# Editing a nanobody against the aspartate carbamoyltransferase regulatory chain

A lone tyrosine is the only aromatic residue in this site, a patch of strands beside an acidic loop. The target is the allosteric domain protein of a bacterial aspartate carbamoyltransferase regulatory chain. All structures and outcomes here are computed predictions, and real binding may differ.

Target sequence: MKIDGIENGIVLDHIKAGKSMLVYKYLGLDSVKSPVALIQNCHSQKMGQKDIVKIAENIDLDLNVLGYIGPGITVNYIQDGKRVNKATLSLPDTLKNVLHCKNPRCITSTEQELPHIFKRIQGQKRQYRCIYCDTIAKNDDFE

Starting nanobody, the first running best: QVQLQESGGGLVQAGGSLRLSCAASGNISNINWMGWYRQAPGKEREFVAAIYSYVGPGYADSVKGRFTISRDNAKNTVYLQMNSLKPEDTAVYYCASGSVRYWGQGTQVTVSS

Folding the sequences together gives this model.
């Protein structure tokens, strides 16, 4: 299968195979009016298989969300058919409205207007605690 | 809506320097990149430089090493320092932001030999 390159926009590369739809969901790409392509199960020398997302628009992209979803993901900024920059992702220290607290005793269970805010546990990869009740997040989407 | 205002264009001799400014105003809280494009007479608009909040600057090959983009977040202003200017750099320079939906009115840069 052959997919055309983009002239201006963003290429998300090295997505764990099978996770491109989840990346699409978390980044809110359904609101993008320009073409968006999801390419699943591509060959990767580094990973064996990978997914790729191509966005034919220079959107404002939230790299904190993306860094949580997949720290191994590379972000390639394309202008006039050439890569002009590349992002190195890291796990964000704070997540706002990315994870949702499931503790029924948390204030967020009754106060629907409060943002769900989680902070990274020091020294731990992908473990976050709710700032209101200290419940550790459970997110099975990336298991 | 975002408004972009360019300034700093003008006439300069080859080998000289100019500094362009682009001030952003309006609903700017979610802007993660700002940049510059240029259009010479009879040519298509082309990318020059952009600064991305998470990763910093990126440049077109034709200006790399001569132009420097920078951002003053307190003033919501992006600067393009243009050094070692060539007659080929003569163009209208446009500031851009967001999903390339926000453009300034442009500022003329003319480089004489």
């Amino acid at each position: 299968m052959k997919i055309d390159g983009i002239e201006n926009g963003i290429v998300l590369d090295h997505i764990k195979a099978g996770k491109s739809m989840l990346v699409y969901k978390y980044l809110g790409l359904d609101s993008v009016k320009s073409p968006v392509a999801l390419i699943q199960n591509c060959h990767s020398q580094k990973m064996g298989q990978k997914d790729i997302v191509k966005i034919a628009e220079n959107i404002d992209l939230d790299l904190n969300v993306l860094g949580y979803i997949g720290p191994g993901i590379t972000v390639n900024y394309i202008q006039d058919g050439k890569r002009v920059n590349k992002a190195t992702l890291s796990l964000p220290d704070t997540l706002k409205n990315v994870l949702h607290c499931k503790n029924p005793r948390c204030i967020t269970s009754t106060e629907q207007e409060l943002p769900h805010i989680f902070k990274r546990i020091q020294g731990q990869k992908r473990q976050y605690r709710c700032i209101y009740c200290d419940t550790i997040a459970k997110n099975d989407d990336f298991e | 809506q975002v408004q972009l205002q360019e300034s700093g264009g003008g006439l300069v001799q080859a080998g000289g320097s100019l500094r362009l400014s682009c001030a952003a105003s309006g609903n700017i809280s979610n802007i993660n990149w700002m940049g510059w494009y240029r259009q010479a007479p009879g040519k298509e608009r082309e990318f020059v430089a952009a600064i991305y909040s998470y990763v910093g600057p990126g440049y077109a090959d034709s200006v790399k090493g001569r132009f420097t983009i920078s951002r003053d977040n307190a003033k919501n202003t992006v600067y393009l320092q243009m050094n070692s200017l060539k007659p080929e750099d003569t163009a209208v320079y446009y500031c851009a932001s967001g999903s390339v939906r926000y453009w300034g009115q442009g500022t003329q840069v003319t480089v004489s030999s």

Numbering runs sequentially along each chain, not by an antibody scheme. Edited residues are always the binder's, and the residues they touch are the target's.

## Leucine in place of Pro57

Pro57, in CDR2, forms a backbone hydrogen bond with the target's Asn85. Would swapping the running best for this candidate improve predicted binding?

Result: No, it is a large setback. No reliable pose emerges. Proline's ring probably holds the backbone in shape for that bond.

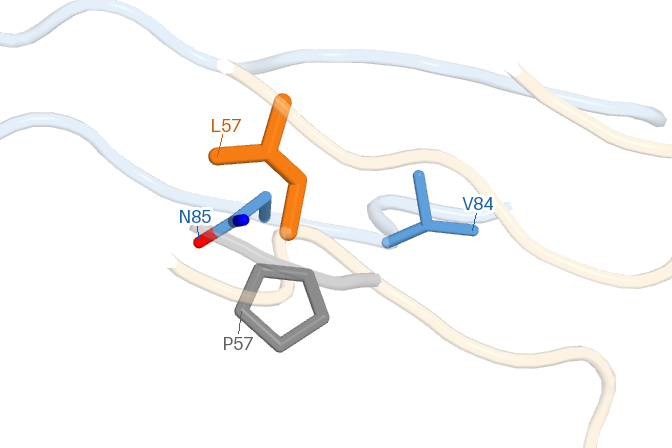
Leucine in place of Pro57, overlaid on the earlier pose near Val84 and Asn85, with the old side chain gray, the new one orange and target residues blue. In every panel, a dashed line is a polar contact in that particular model; the text goes by what most predictions agree on, which may be fewer bonds.

## Glutamate in place of Ile31, asparagine in place of Gly56, arginine in place of Gly98

Ile31 (CDR1) grazes Asp60, Gly56 (CDR2) hydrogen-bonds to Asn85 through its backbone, and Gly98 (CDR3) brushes Asn58 and Asp60. Do these edits weaken modelled binding?

Result: Yes, greatly. The placement becomes uncertain. Glutamate may repel Asp60, or the glycine positions may lack room for side chains.

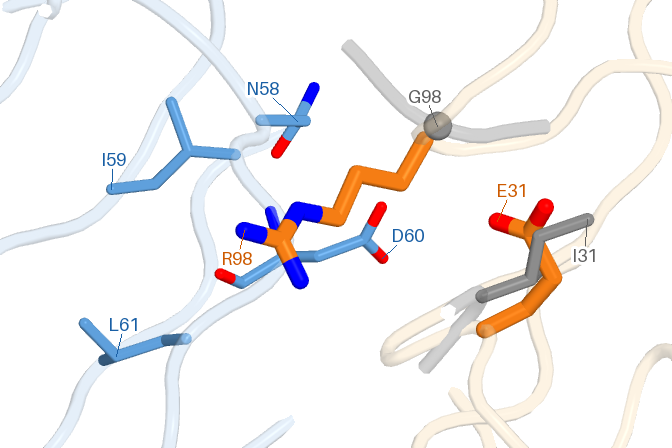
Glutamate at 31 and arginine at 98, overlaid on the earlier pose near target Asn58 and Asp60.

## Glutamate in place of Trp33, alanine in place of Val55, glycine in place of Ser99

Trp33 (CDR1) rests on Asn58 and hydrogen-bonds to its backbone. Val55 (CDR2) lies against Tyr77, Asn85 and Ala87, while Ser99 (CDR3) touches and hydrogen-bonds to Glu57. True or false: these edits boost predicted affinity.

Result: False; it falls sharply. No dependable complex is found. All three side chains shrink, so lost packing is a plausible shared cause.

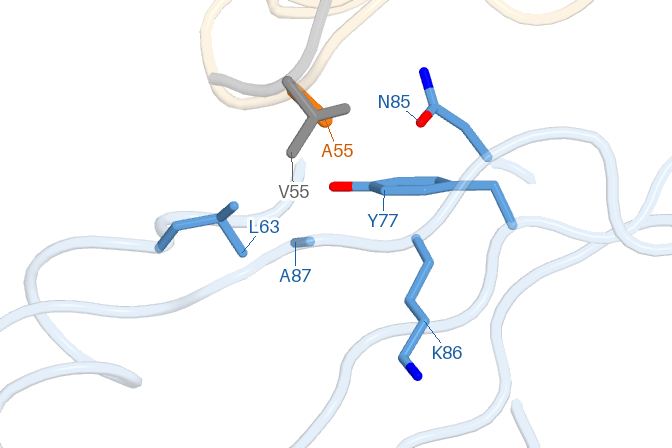
Alanine in place of Val55, overlaid on the earlier pose near target Tyr77, Asn85 and Ala87.

## Aspartate in place of Asn32, alanine in place of Gly58, proline in place of Ser99

Asn32 (CDR1) sits against Asp60, with a backbone hydrogen bond to it. Gly58 (CDR2) skims Val84 and Asn85, and Ser99 bonds to Glu57. How would you characterise the impact on the modelled bound state?

Result: It is strongly destabilised, leaving no trustworthy pose. An acid facing Asp60 and the loss of serine's hydroxyl are both suspects.

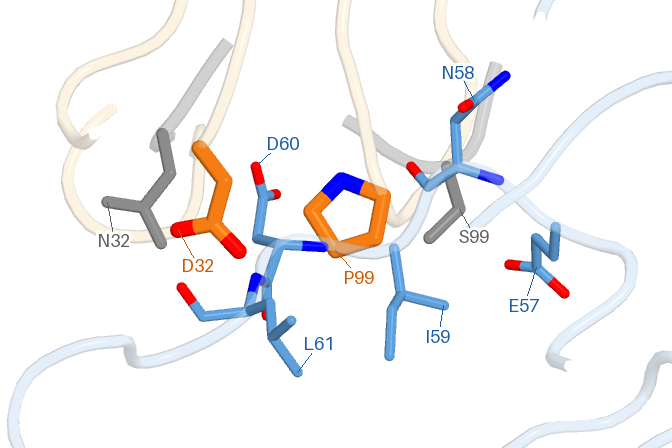
Aspartate at 32 and proline at 99, overlaid on the earlier pose near target Glu57 and Asp60.

## Phenylalanine in place of Tyr52

Tyr52, in CDR2, covers Tyr77, Val84 and Asn85 and hydrogen-bonds to Gln79. Is this candidate predicted to outperform the running best?

Result: No, it underperforms badly and cannot be placed with confidence. Only the hydroxyl is removed, so its bonding or its added reach seems to matter in this design.

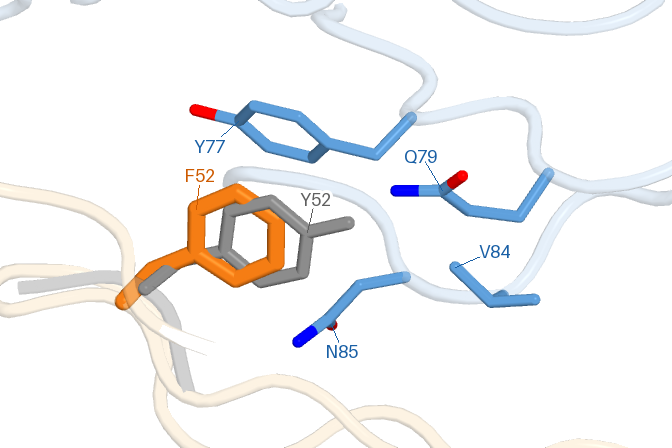
Phenylalanine in place of Tyr52, overlaid on the earlier pose near target Tyr77, Gln79 and Val84.

## Leucine in place of Val55

Val55 nestles against Tyr77, Asn85 and Ala87. Could you check whether leucine gives the target a stronger predicted partner?

Result: No, a much weaker one, with no settled pose. Both residues are hydrophobic, so valine's compact shape is probably what fits.

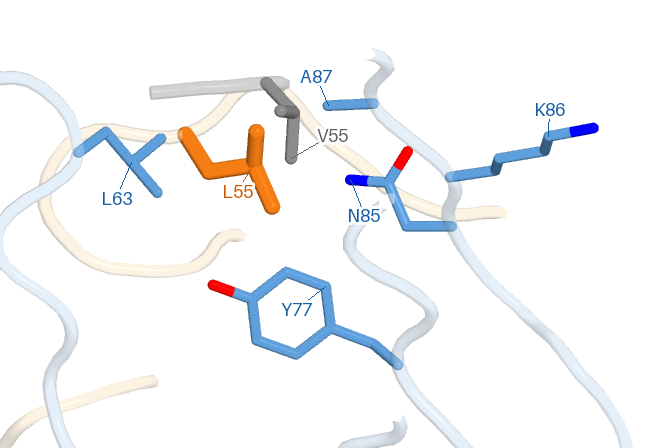
Leucine in place of Val55, near target Tyr77, Asn85 and Ala87.

## Arginine in place of Asn32, valine in place of Tyr59

Asn32 contacts Asp60, while Tyr59 (CDR2) only brushes Val84. Would adopting these edits improve predicted binding?

Result: No, it is a major setback. The docking is unreliable. Arginine might be expected to pair with Asp60, but opposite charge evidently does not suffice alongside the valine edit.

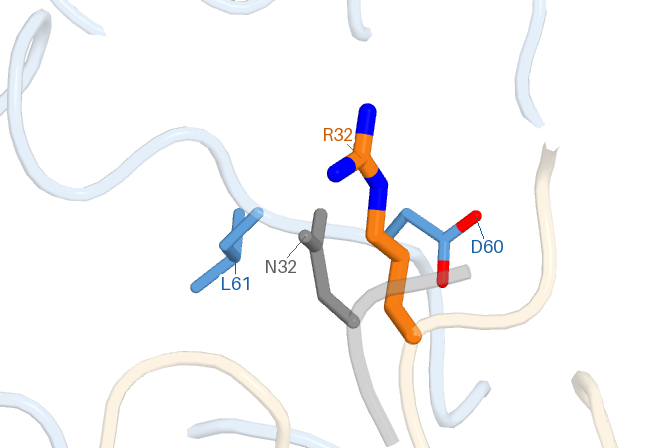
Arginine in place of Asn32, near target Asp60 and Leu61.

## Leucine in place of Ser99

Ser99 touches and hydrogen-bonds to Glu57. Does this edit weaken modelled binding?

Result: Yes, severely. No credible pose remains. A larger, greasy side chain without a hydroxyl probably suits the acidic loop poorly.

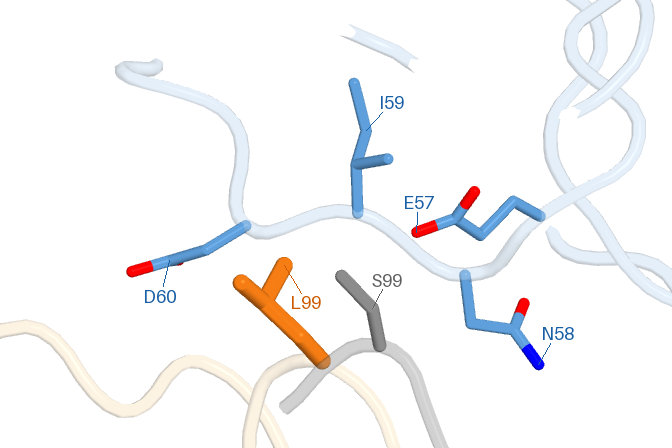
Leucine in place of Ser99, near target Glu57, Asn58 and Asp60.

## Phenylalanine in place of Tyr52, alanine in place of Gly98, glycine in place of Ser99

Tyr52 bonds to Gln79 while covering the strands, Gly98 grazes Asn58 and Asp60, and Ser99 bonds to Glu57. True or false: these edits raise predicted affinity.

Result: False; it drops steeply, and the placement is doubtful. Phenylalanine alone has the same effect, so little can be inferred about the other edits.

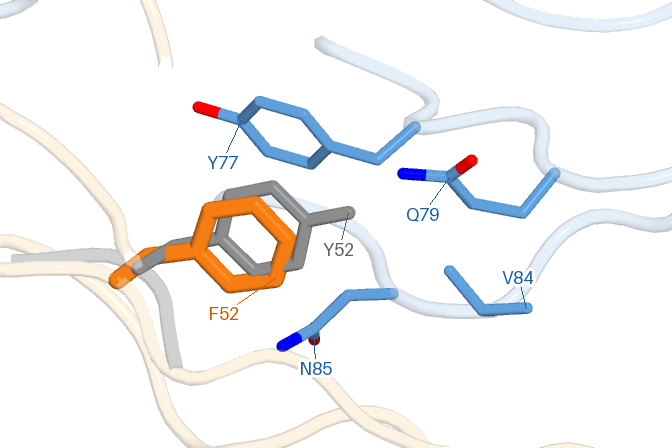
Phenylalanine in place of Tyr52, overlaid on the earlier pose near target Tyr77, Gln79 and Asn85.

## Tryptophan in place of Tyr59

Tyr59 makes only glancing contact with Val84. What does this edit do to the modelled bound state?

Result: It is essentially unaltered, and the running best stays. Tryptophan also just skims Val84, while the binder's Trp33 gains a backbone hydrogen bond to Asp60. Position 59 seems too peripheral for a larger ring to help.

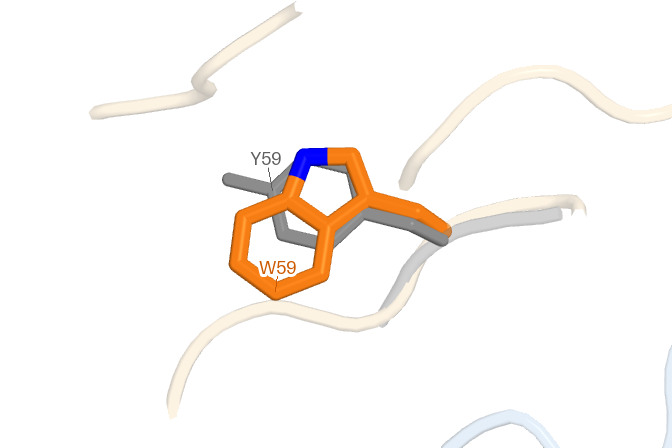
Tryptophan in place of Tyr59, with no target residue close enough to draw.

## Leucine in place of Asn32, tryptophan in place of Tyr52

Asn32 rests on Asp60 and bonds to it through the backbone. Tyr52 covers Tyr77, Val84 and Asn85 and bonds to Gln79. Is this candidate predicted to outperform the running best?

Result: Yes, by a wide margin, and it becomes the running best. Leu32 keeps the Asp60 contacts and also reaches the target's Leu61. Trp52 keeps the packing but not the Gln79 bond, which is therefore dispensable here. Added hydrophobic surface probably helps, though neither edit can be credited separately.

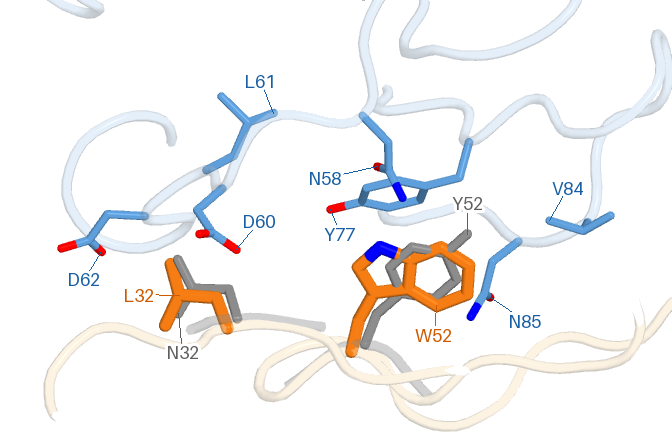
Leucine at 32 and tryptophan at 52, near target Asp60, Leu61, Tyr77 and Val84.

## Isoleucine in place of Pro57, valine in place of Ser99

Pro57 has its backbone bond to Asn85, and Ser99 now only grazes Asp60. Could you check whether these edits make a stronger predicted partner?

Result: No, a far weaker one, lacking a clear pose. As with leucine at either position, losing the rigid ring or the small polar side chain may be responsible.

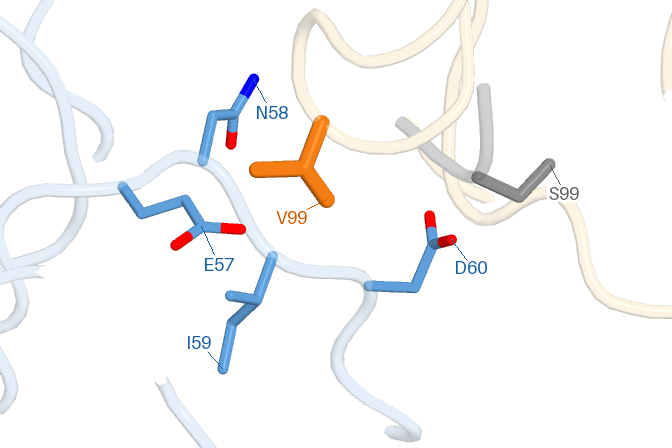
Valine in place of Ser99, overlaid on the earlier pose near target Glu57, Asn58 and Asp60.

## Asparagine in place of Val100

Val100, in CDR3, has no lasting contact with the target. Would switching to this candidate improve predicted binding?

Result: Yes, a clear improvement, and it is carried forward. Asn100 brushes Asn58, and the binder's Leu32 now also meets Asp62. So light a touch hardly explains the gain, which may be indirect.

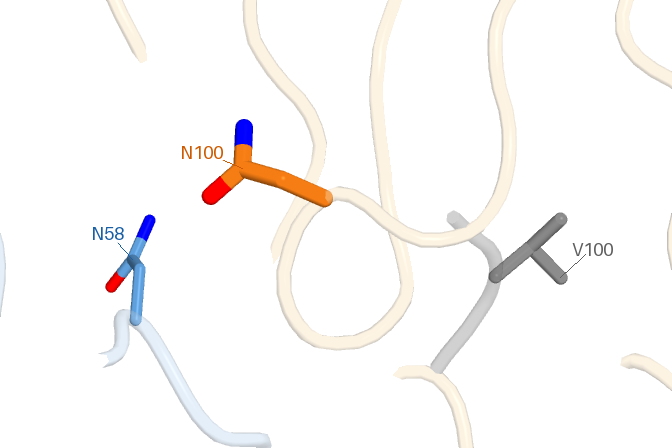
Asparagine in place of Val100 near target Asn58, with the old binder laid onto the new pose.

## Threonine in place of Met34, glutamine in place of Tyr54, arginine in place of Tyr59

Met34 (CDR1) makes no steady contact, Tyr54 (CDR2) leans on Leu63, and Tyr59 skims Val84. Do these edits weaken modelled binding?

Result: No, they plainly strengthen it, and all three join the running best. Gln54 still leans on Leu63 and adds hydrogen bonds to its backbone and to Asp62. The binder's Ser99 gains one to the backbone of Asn58. Thr34 stays out of contact and Arg59 only grazes Val84. Glutamine's amide, able to donate and accept bonds, is a plausible contributor but is not tested alone.

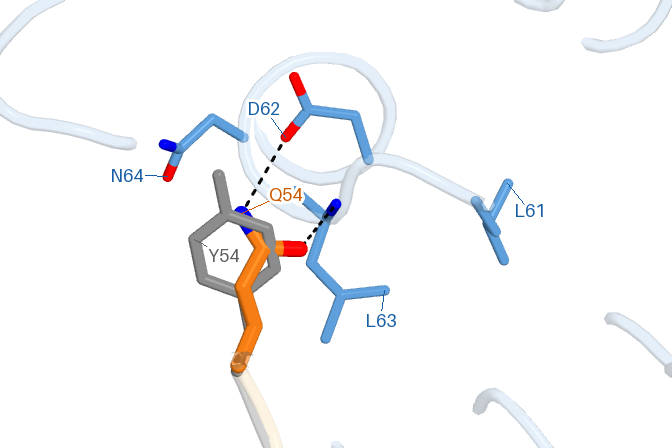
Glutamine in place of Tyr54, near target Asp62 and Leu63.

## Leucine in place of Trp52

Trp52 lies across Tyr77, Val84 and Asn85. True or false: this edit boosts predicted affinity.

Result: False; it falls heavily, and no convincing pose is found. Leucine is hydrophobic but probably too small to cover the same surface.

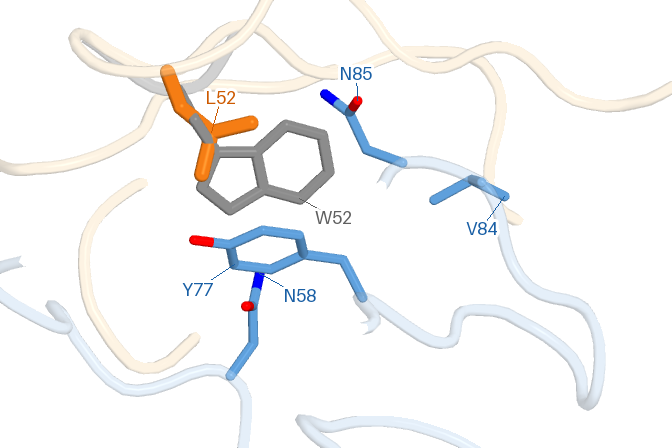
Leucine in place of Trp52, overlaid on the earlier pose near target Tyr77, Val84 and Asn85.

## Lysine in place of Trp52, tryptophan in place of Gln54

Trp52 covers the strands around Tyr77, while Gln54 bonds to Asp62 and the Leu63 backbone. How does the modelled bound state respond?

Result: It is greatly destabilised, and the pose is unresolved. Lysine brings charge to a largely nonpolar patch, and tryptophan removes the amide; either could be costly.

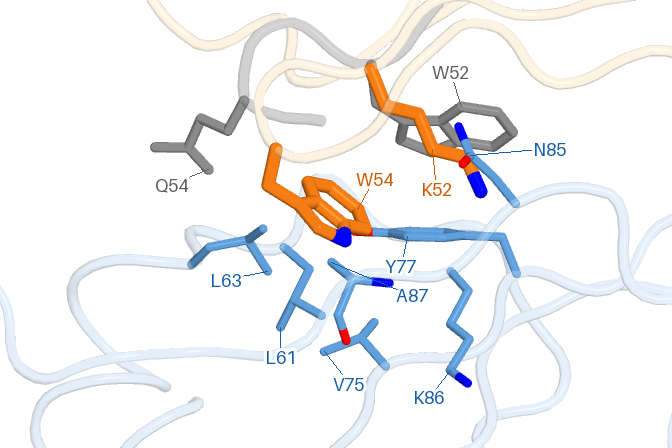
Lysine at 52 and tryptophan at 54, overlaid on the earlier pose near target Leu63, Tyr77 and Asn85.

## Tyrosine in place of Trp52, proline in place of Ser99

Trp52 rests on Tyr77, Val84 and Asn85. Ser99 touches Glu57 and hydrogen-bonds to the Asn58 backbone through both its side chain and its own backbone. Is this candidate predicted to outperform the running best?

Result: No, it falls far short, with no secure pose. Tyrosine supports a pose in the starting design, which casts suspicion on proline, with neither hydroxyl nor backbone NH. The smaller ring at 52 may also contribute.

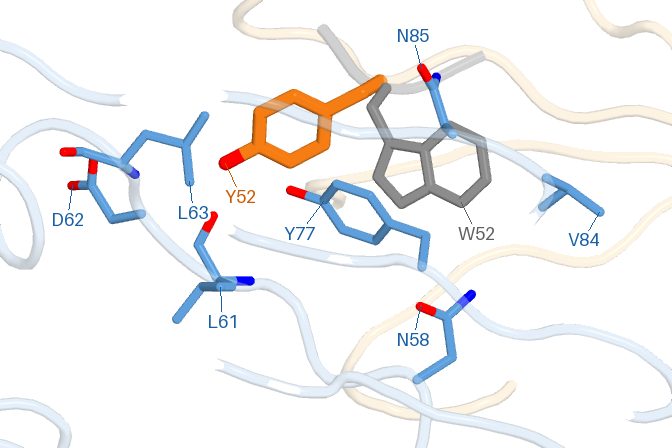
Tyrosine in place of Trp52, overlaid on the earlier pose near target Tyr77, Val84 and Asn85.

## What the target wants from a binder

The overall best carries Leu32, Thr34, Trp52, Gln54, Arg59 and Asn100. It has a confidently modelled interface and is predicted to bind far better than the start.

Final sequence: QVQLQESGGGLVQAGGSLRLSCAASGNISNILWTGWYRQAPGKEREFVAAIWSQVGPGRADSVKGRFTISRDNAKNTVYLQMNSLKPEDTAVYYCASGSNRYWGQGTQVTVSS

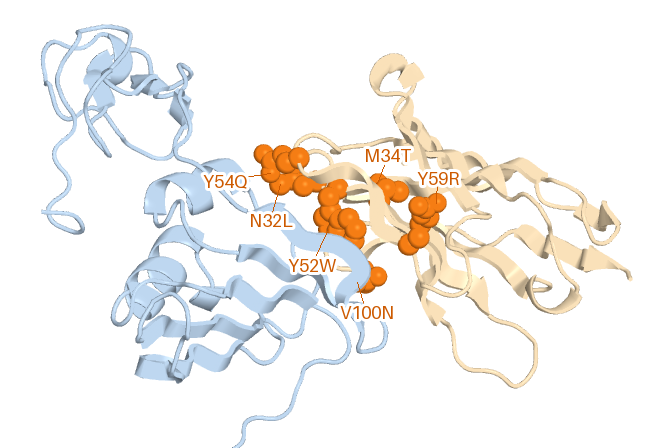
The final complex, target pale blue and binder pale orange, with side chains that differ from the start as orange spheres.

On the target's strands, the predictions favor a large aromatic at binder position 52 and compact valine at 55, both against Tyr77. They also favor keeping Gly56 and Pro57, whose backbones bond to Asn85. The unedited framework adds support: Tyr37 and Phe47 meet the target's Gln79, and the binder's Asp61 forms a salt bridge with the target's Lys82.

Along the acidic loop, the favored design sets Leu32 against the target's Asp60, Leu61 and Asp62, with Trp33 on Asn58 and Asp60. It places glutamine's amide at 54 by Asp62 and Leu63, a small hydroxyl at 99 by Asn58, and asparagine at 100. Position 59 appears more tolerant.

The predictions argue against phenylalanine or leucine at 52 and against leucine at 55, 57 or 99. Every candidate that replaces Ser99 or puts a charge at 32 fares badly, though most of these carry other edits too.